Student: The target is a PPP domain-containing protein from Gnathostomata: MAEEERSVQAEKLKEKANNYFKEKDYENAIKYYTEALDLNPSNAIYYSNRSLAYLRTECYGYALADATRALEIDKNYIKGYYRRATSNMALGKFKAALKDYETVVRVRPNDKDAKMKYQECNKIVKQKAFERAIASDELKRSVVDSLDIENMSEWMKLIFLVAPPPVRQFLLFKTEFLFFILSVTIKNQPSYEPLTLCLIKTIGS

The starting minibinder is: MSEELLEKLKVASEKKKKFKDRFEARKKNGGDDDDDKLIEAFDELLDAVLDIIEVMAEEGGNDVVLKALARFKEFVKNR

Here is the predicted structure of the unmutated complex.
Amino acid sequence: MAEEERSVQAEKLKEKANNYFKEKDYENAIKYYTEALDLNPSNAIYYSNRSLAYLRTECYGYALADATRALEIDKNYIKGYYRRATSNMALGKFKAALKDYETVVRVRPNDKDAKMKYQECNKIVKQKAFERAIASDELKRSVVDSLDIENMSEWMKLIFLVAPPPVRQFLLFKTEFLFFILSVTIKNQPSYEPLTLCLIKTIGS
Amino acid sequence: MSEELLEKLKVASEKKKKFKDRFEARKKNGGDDDDDKLIEAFDELLDAVLDIIEVMAEEGGNDVVLKALARFKEFVKNR
Repeated sequence: MAEEERSVQAEKLKEKANNYFKEKDYENAIKYYTEALDLNPSNAIYYSNRSLAYLRTECYGYALADATRALEIDKNYIKGYYRRATSNMALGKFKAALKDYETVVRVRPNDKDAKMKYQECNKIVKQKAFERAIASDELKRSVVDSLDIENMSEWMKLIFLVAPPPVRQFLLFKTEFLFFILSVTIKNQPSYEPLTLCLIKTIGS
Repeated sequence: MSEELLEKLKVASEKKKKFKDRFEARKKNGGDDDDDKLIEAFDELLDAVLDIIEVMAEEGGNDVVLKALARFKEFVKNR
């Protein structure tokens, strides 16, 4: 089969795979993307499309491998960075995902979806770094156990209800941090206990 | 009680009043477009309390609290 004919047939197989993908038949989508790659193994788009189909079937290791291969073929293929970031995100490799999301946002600064994904990943990375820096598992669990959402003050419930989810998560962490630090302050500086209890009341009531 | 601590307590009291005033107005009006201002006032109150905790930790030499506060401030600055 001539090189040009193989390339045309590979494109037909990709379009067939895309149709199966639209119908959420990801097994057949992967099958026909694989057949397209057998005919044209140097096409970054076919790898990127198969990577997304693997993501939909929760085959994250295979999705990562295909996204990586797409970028080896075409380092300027921006969707490849998007696929690799999404794969690493699902695998819990948030720092690696953040690096690739940053690349997408830098190249396409007006892409609202990419910016949202970058911001979501960045918050996870910073949140996990903060948690490691300030809490033992025992102290963190103790602070969480002391929060009683059903007995939270009326104003605290309203704030957490009306805040958008990223803002709510941040305010919750800030509030938990404050209660944790106040509990440590009582333990380590008992002469400040009356003031520390007053500050707890200021936040919690 | 140190002069610095008293100043931080005064600031926190002002932030608490501002927040409570905005909360009562929001509660009365139900679904006001100023939810962003309410959230901001709450965040400012939390910051005022953090400032008090920092001063208490500095005066008491509480290095654990001071290190935790430094990490938290870096996290907030870089979010």

Tutor: All structures and binding effects here are model predictions, so experiments could show something different.

Student: Is the mutant with E to D at position 59, L to A at 69 and F to T at 75 predicted to gain binding?

Tutor: No, it is predicted to lose a great deal, and no reliable complex emerges. In the parent sequence, binder E59 hydrogen-bonds to target Y192, L69 rests on target F177, and F75 has no steady partner. Shorter side chains may fall short of Y192 and F177. Throughout, residues numbered above 100 are the target's and the rest are the binder's.

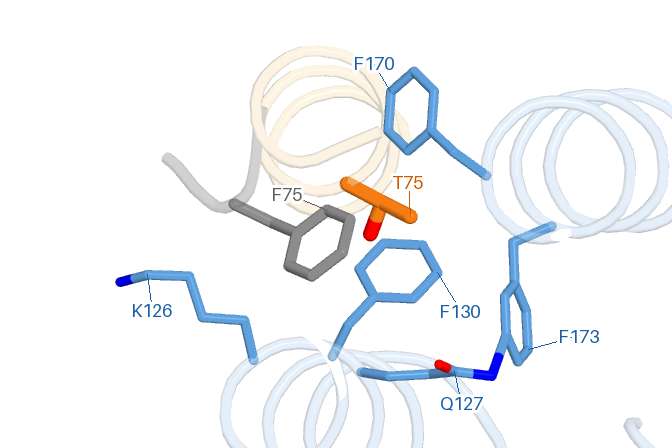
F to T at 75 on the parent's pose, near target F130, F170 and F173, with old side chains gray, new ones orange and target residues blue. The close-ups each come from a single predicted structure, whose polar contacts are dashed; the text counts only contacts that most of the models share.

Student: After F to Y at position 23, D to T at 35 and V to E at 64, does the binder attach better?

Tutor: Yes, it is predicted to attach better, and this becomes the parent sequence. Y23 keeps W155 and L158 but leaves E154, while T35 still touches V162. Where V64 had no steady contact, E64 lies against V184 and hydrogen-bonds to N188. That polar anchor may help, though no swap is tested alone.

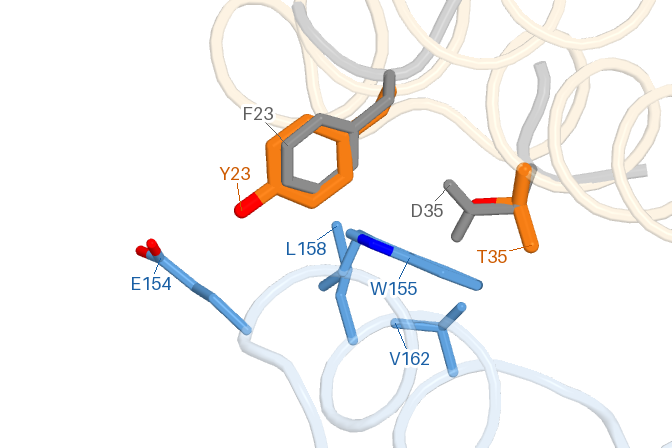
F to Y at 23 and D to T at 35, with target E154, W155, L158 and V162.

Student: Are V to P at position 65, F to K at 75 and V to I at 76 worth keeping?

Tutor: No, predicted binding declines sharply, with no dependable pose. In the parent's third helix, V65 touches I181 and V184, V76 touches F170, and F75 now nestles among K126, Q127, F130 and F173. Proline may disrupt the helix, and lysine brings positive charge near K126.

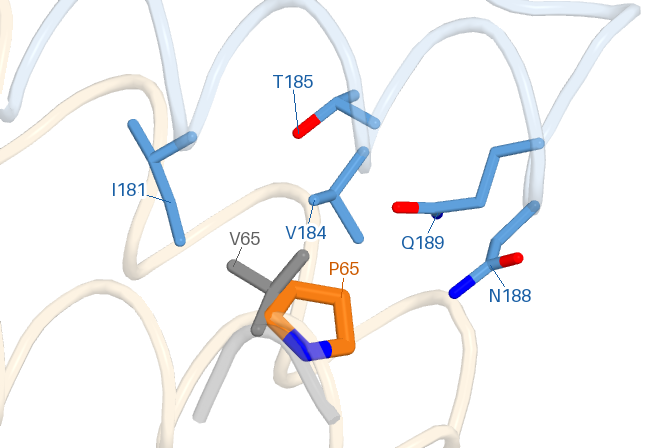
V to P at 65 on the parent's pose, with target I181, V184 and N188.

Student: What is the expected effect of L to Y at position 38, I to L at 53 and E to L at 59?

Tutor: They are expected to diminish binding greatly, leaving the pose uncertain. All sit in the second helix, where L38 meets L158 and I159, and I53 meets I181 and L182. Tyrosine may crowd its site, and leucine at 59 cannot make the side-chain hydrogen bond to Y192.

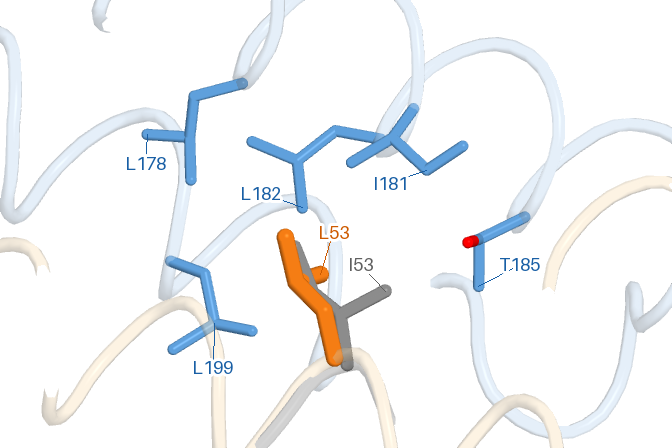
I to L at 53 on the parent's pose, with target L178, I181 and L182.

Student: Would I to A at position 53 and F to Y at 72 compromise the binder's hold?

Tutor: Unlikely; the predicted hold tightens, and both join the parent sequence. A53 only grazes I181 and L182, which isoleucine pressed against. Y72 keeps the same neighbours as phenylalanine: F130, F173, K174 and F177. The contacts don't explain the gain, but a large side chain at 53 seems dispensable.

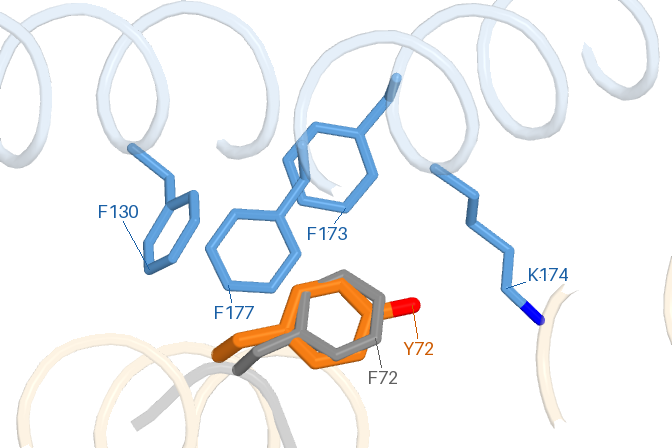
F to Y at 72, with target F130, F173, K174 and F177.

Student: Would F to Y at position 19, K to V at 20 and A to V at 57 make binding worse or better?

Tutor: Much worse, by prediction. In the first helix, Y19 keeps W155 and I159 and adds a hydrogen bond to the W155 backbone, while V20 touches W155 more than lysine did. V57 brushes I181 and T185 instead of Q189. The nearby loop residue N62 loses its hydrogen bonds to N188 and Q189, which may outweigh the additions.

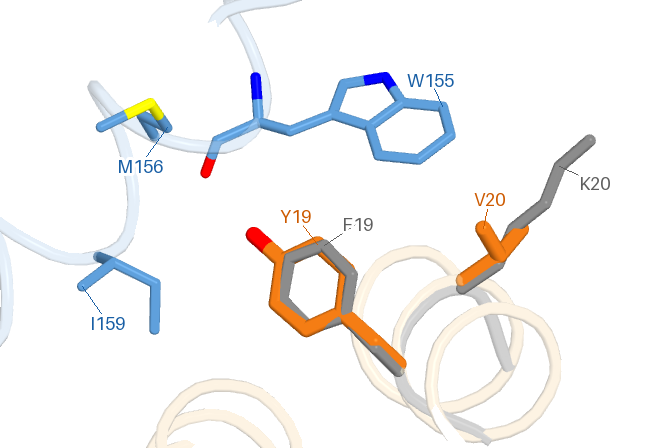
F to Y at 19 and K to V at 20, with target W155, M156 and I159.

Student: Do L to N at position 46 and D to A at 47 make a gain-of-binding mutant?

Tutor: No, the predicted loss is large, and the binder finds no convincing placement. L46 lies against K174 and I203, and D47 forms a salt bridge with K174. The swaps remove both nonpolar packing and charge pairing around that lysine, and either could matter.

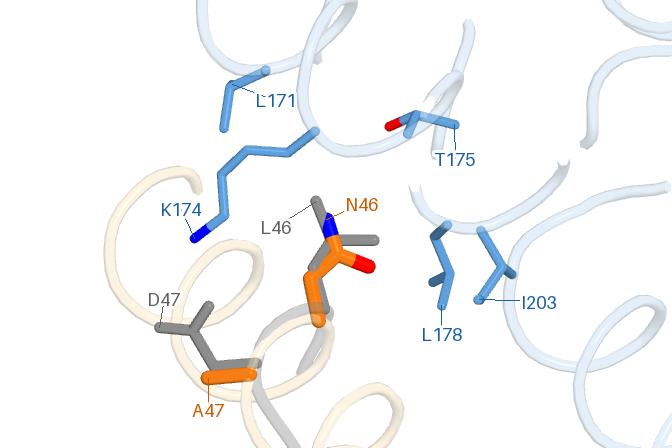
L to N at 46 and D to A at 47 on the parent's pose, with target K174, L178 and I203.

Student: Does the binder attach better after L to V at position 45 and E to K at 64?

Tutor: No, it is predicted to attach far less well. V45 no longer reaches T202. K64 still touches V184 but gives up glutamate's hydrogen bond to N188 and its salt bridge with K187, a neighbour that plausibly repels another lysine.

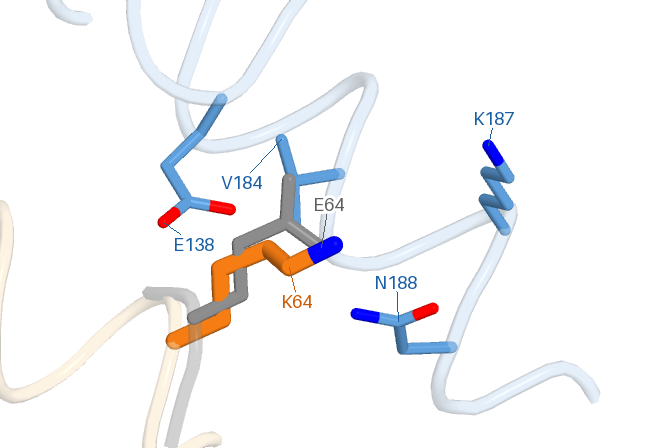
E to K at 64, with target V184, K187 and N188.

Student: Would L to A at position 38 and F to Q at 42 be worth adopting?

Tutor: No, modelled binding falls steeply, without a trustworthy pose. L38 covers L158 and I159, and F42 covers M156, I159 and L171. A tiny side chain and a polar one probably leave this greasy patch poorly filled.

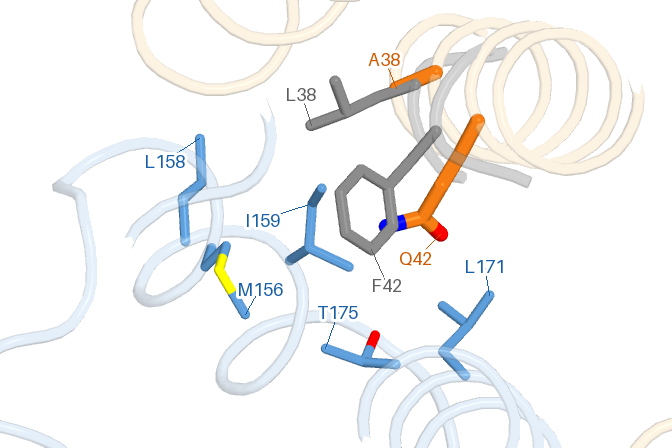
L to A at 38 and F to Q at 42 on the parent's pose, with target L158, I159 and L171.

Student: What should I expect from D to S at position 43, V to E at 49 and F to Y at 75?

Tutor: Essentially no effect on binding is expected, so the parent sequence stays. S43 leaves L171 and trades a salt bridge with K174 for a hydrogen bond. Y75 keeps most of its neighbours but loses K126. E49 retains L178, L199 and I203 and adds T202. Its charge is surprisingly tolerated, perhaps because its carbon stem still packs.

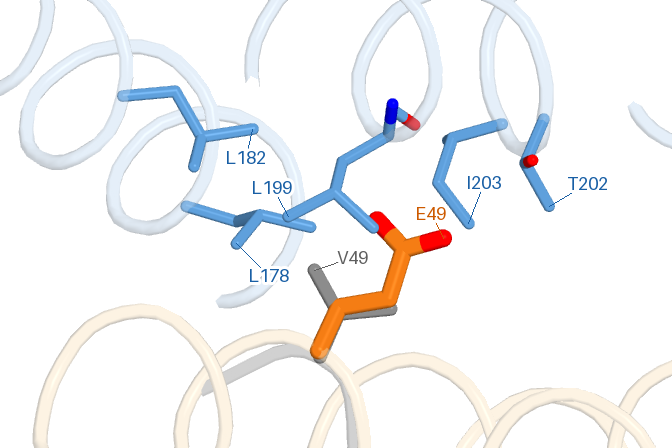
V to E at 49, with target L178, L199, T202 and I203.

Student: Are K to D at position 27, L to M at 46 and A to R at 68 likely to weaken the hold?

Tutor: Yes, the predicted hold weakens greatly. Position 27 has no steady contact either way, and M46 adds T175 and L178 to leucine's partners. R68 meets F180 and I181, whereas alanine sat against F177. A bulky charge may suit that nonpolar face badly, but the contacts leave the cause open.

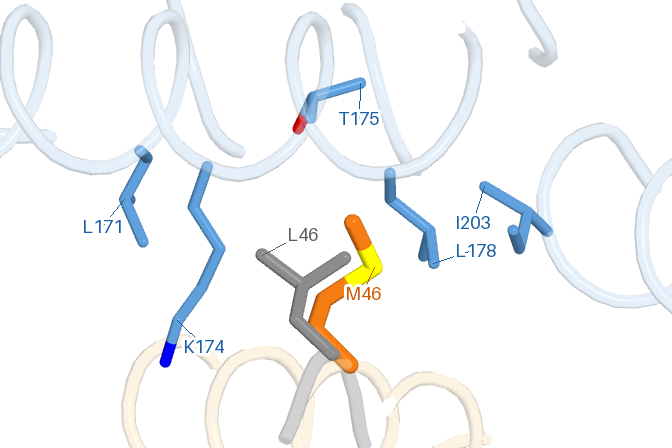
L to M at 46, with target K174, T175, L178 and I203.

Student: Hypothetically, are L to V at position 69 and Y to T at 72 better or worse for binding?

Tutor: Far worse in the prediction, with no credible pose. L69 lies on F177 and I181, and Y72 sits among the rings of F130, F173 and F177. Both replacements are smaller and beta-branched, so they may pack poorly and weaken the helix.

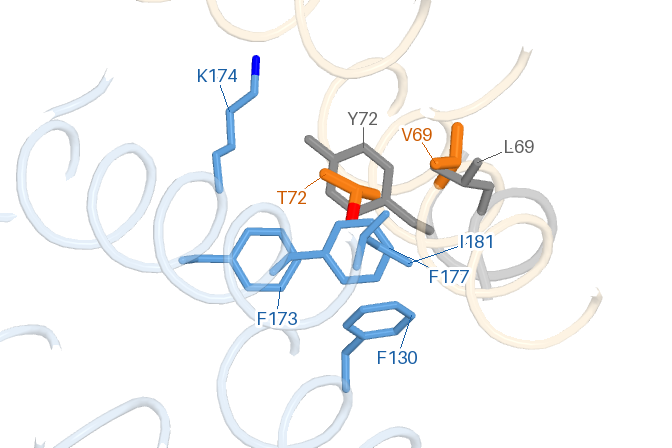
L to V at 69 and Y to T at 72 on the parent's pose, with target F130, F173, F177 and I181.

Student: Should Y to W at position 23, E to L at 64 and Y to Q at 72 count as gaining binding?

Tutor: No, they bring a heavy predicted loss and an unresolved pose. Tryptophan may fit awkwardly beside W155 and L158, leucine cannot replace glutamate's polar links to K187 and N188, and glutamine removes the ring from the aromatic cluster.

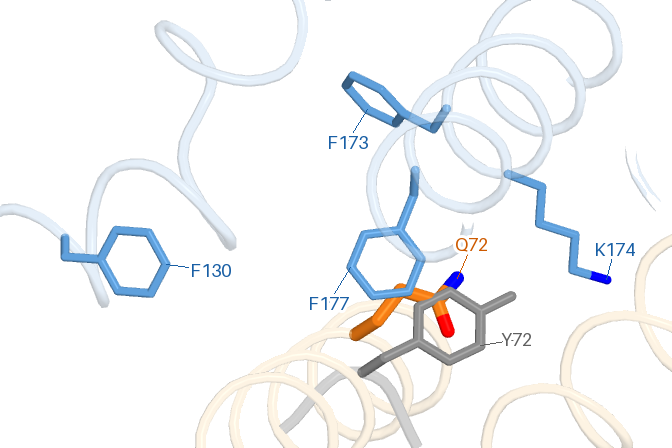
Y to Q at 72, with target F130, F173, K174 and F177.

Student: With Y to M at position 23, L to F at 50 and G to N at 60, is attachment better?

Tutor: No, predicted attachment is much poorer. M23 keeps W155 but loses L158. F50 adds K174 to F177 and L178, and N60 hydrogen-bonds to Y192, where glycine only skimmed Q189. Yet M56 loses its backbone hydrogen bond to Q189, and L46 loses I203, so the added bulk may unseat the second helix.

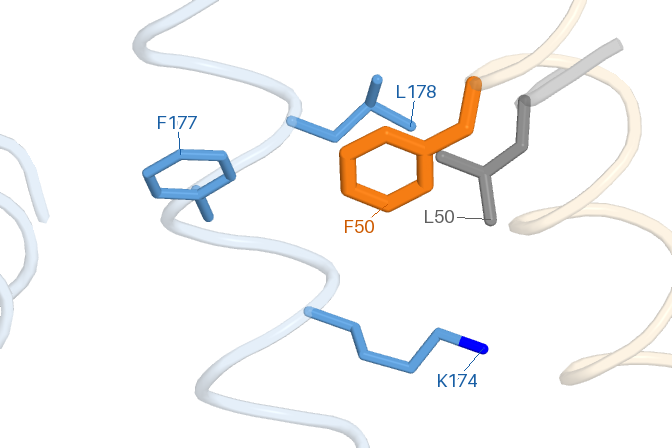
L to F at 50, with target K174, F177 and L178.

Student: Is it worth keeping I to L at position 39, L to W at 45 and V to L at 49?

Tutor: Yes, predicted binding improves, and the parent sequence takes all three. L39 keeps A163 and exchanges V167 for I159, while L49 keeps L178 and I203 but leaves L199. Leucine at 45 touched only T202, whereas W45 also spans W155 and I203. That broad ring may fill spare room, though the credit belongs to the set.

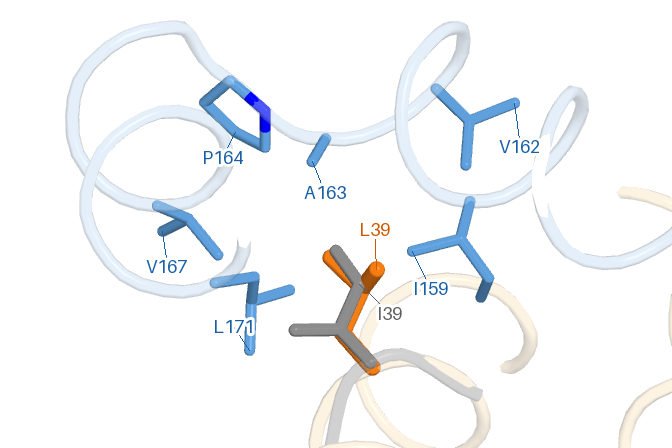
I to L at 39, with target I159, A163 and V167.

Student: What effect is expected from D to E at position 47, E to L at 64 and F to M at 75?

Tutor: They are expected to diminish binding. E47 preserves the K174 salt bridge, so the other swaps look more suspect. L64 loses V184 and the hydrogen bond to N188, and N62 lets go of N188 too. M75 retains only F173, dropping K126, Q127 and F130.

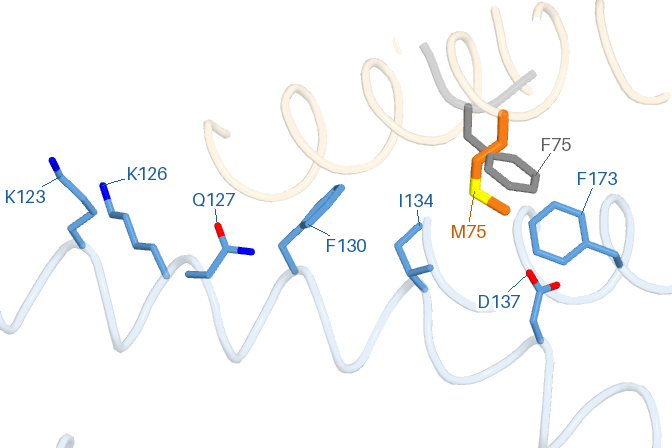
F to M at 75, with target K126, Q127, F130 and F173.

Student: Would D to A at position 34 and L to I at 50 loosen the hold?

Tutor: Unlikely; the predicted hold stays about the same, and the parent sequence stands. Position 34 makes no steady contact before or after. I50 keeps L178 and exchanges F177 for K174, apparently an even trade.

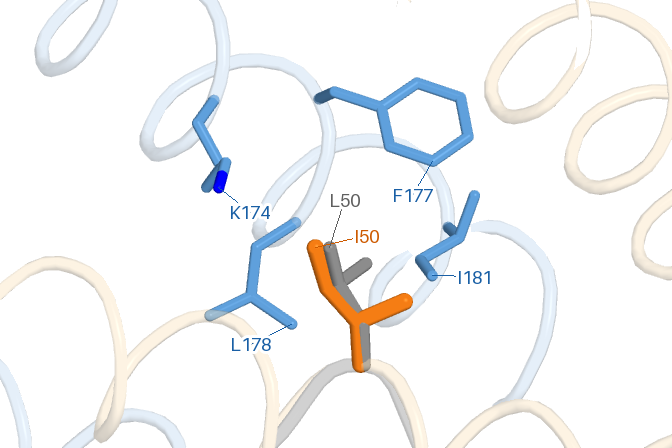
L to I at 50, with target K174, F177 and L178.

Student: Which design is best overall, and what does this target want?

Tutor: The best carries Y23, T35, L39, W45, L49, A53, E64 and Y72. It has a confident modelled interface and is predicted to bind far better than the start: MSEELLEKLKVASEKKKKFKDRYEARKKNGGDDDTDKLLEAFDEWLDALLDIAEVMAEEGGNDEVLKALARYKEFVKNR

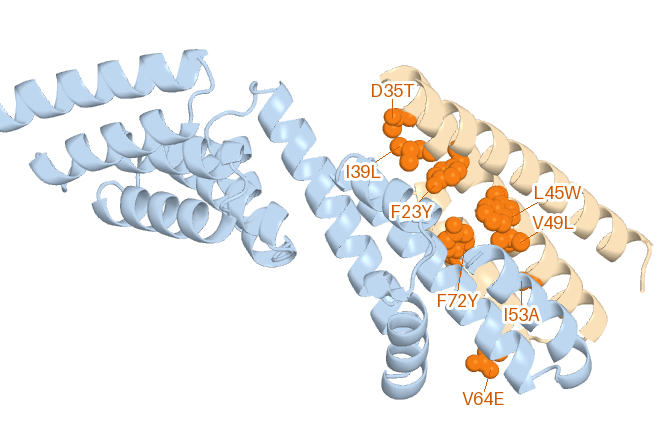
The final complex, with the target pale blue, the binder pale orange and side chains changed from the start as orange spheres.

Tutor: The predictions favor broad nonpolar packing with polar anchors, although the grouped swaps leave individual roles inferred. Binder F19, Y23, L38, L39, F42 and W45 cover the target around W155 and I159. Aliphatic side chains at 46, 50, 65 and 69 line the helix from K174 to V184, and rings at 72 and 75 suit F130 and F173. Small residues serve at 53 and 68. For anchors, the predictions favor an acid at 47 for K174, E59 for Y192, and N62 and E64 around N188.

They disfavor shrinking 38, 42 or 69, a polar residue at 46, and removing the rings at 72 or 75. Avoid proline at 65, lysine or leucine at 64, and new contacts that come at the cost of hydrogen bonds to N188 and Q189.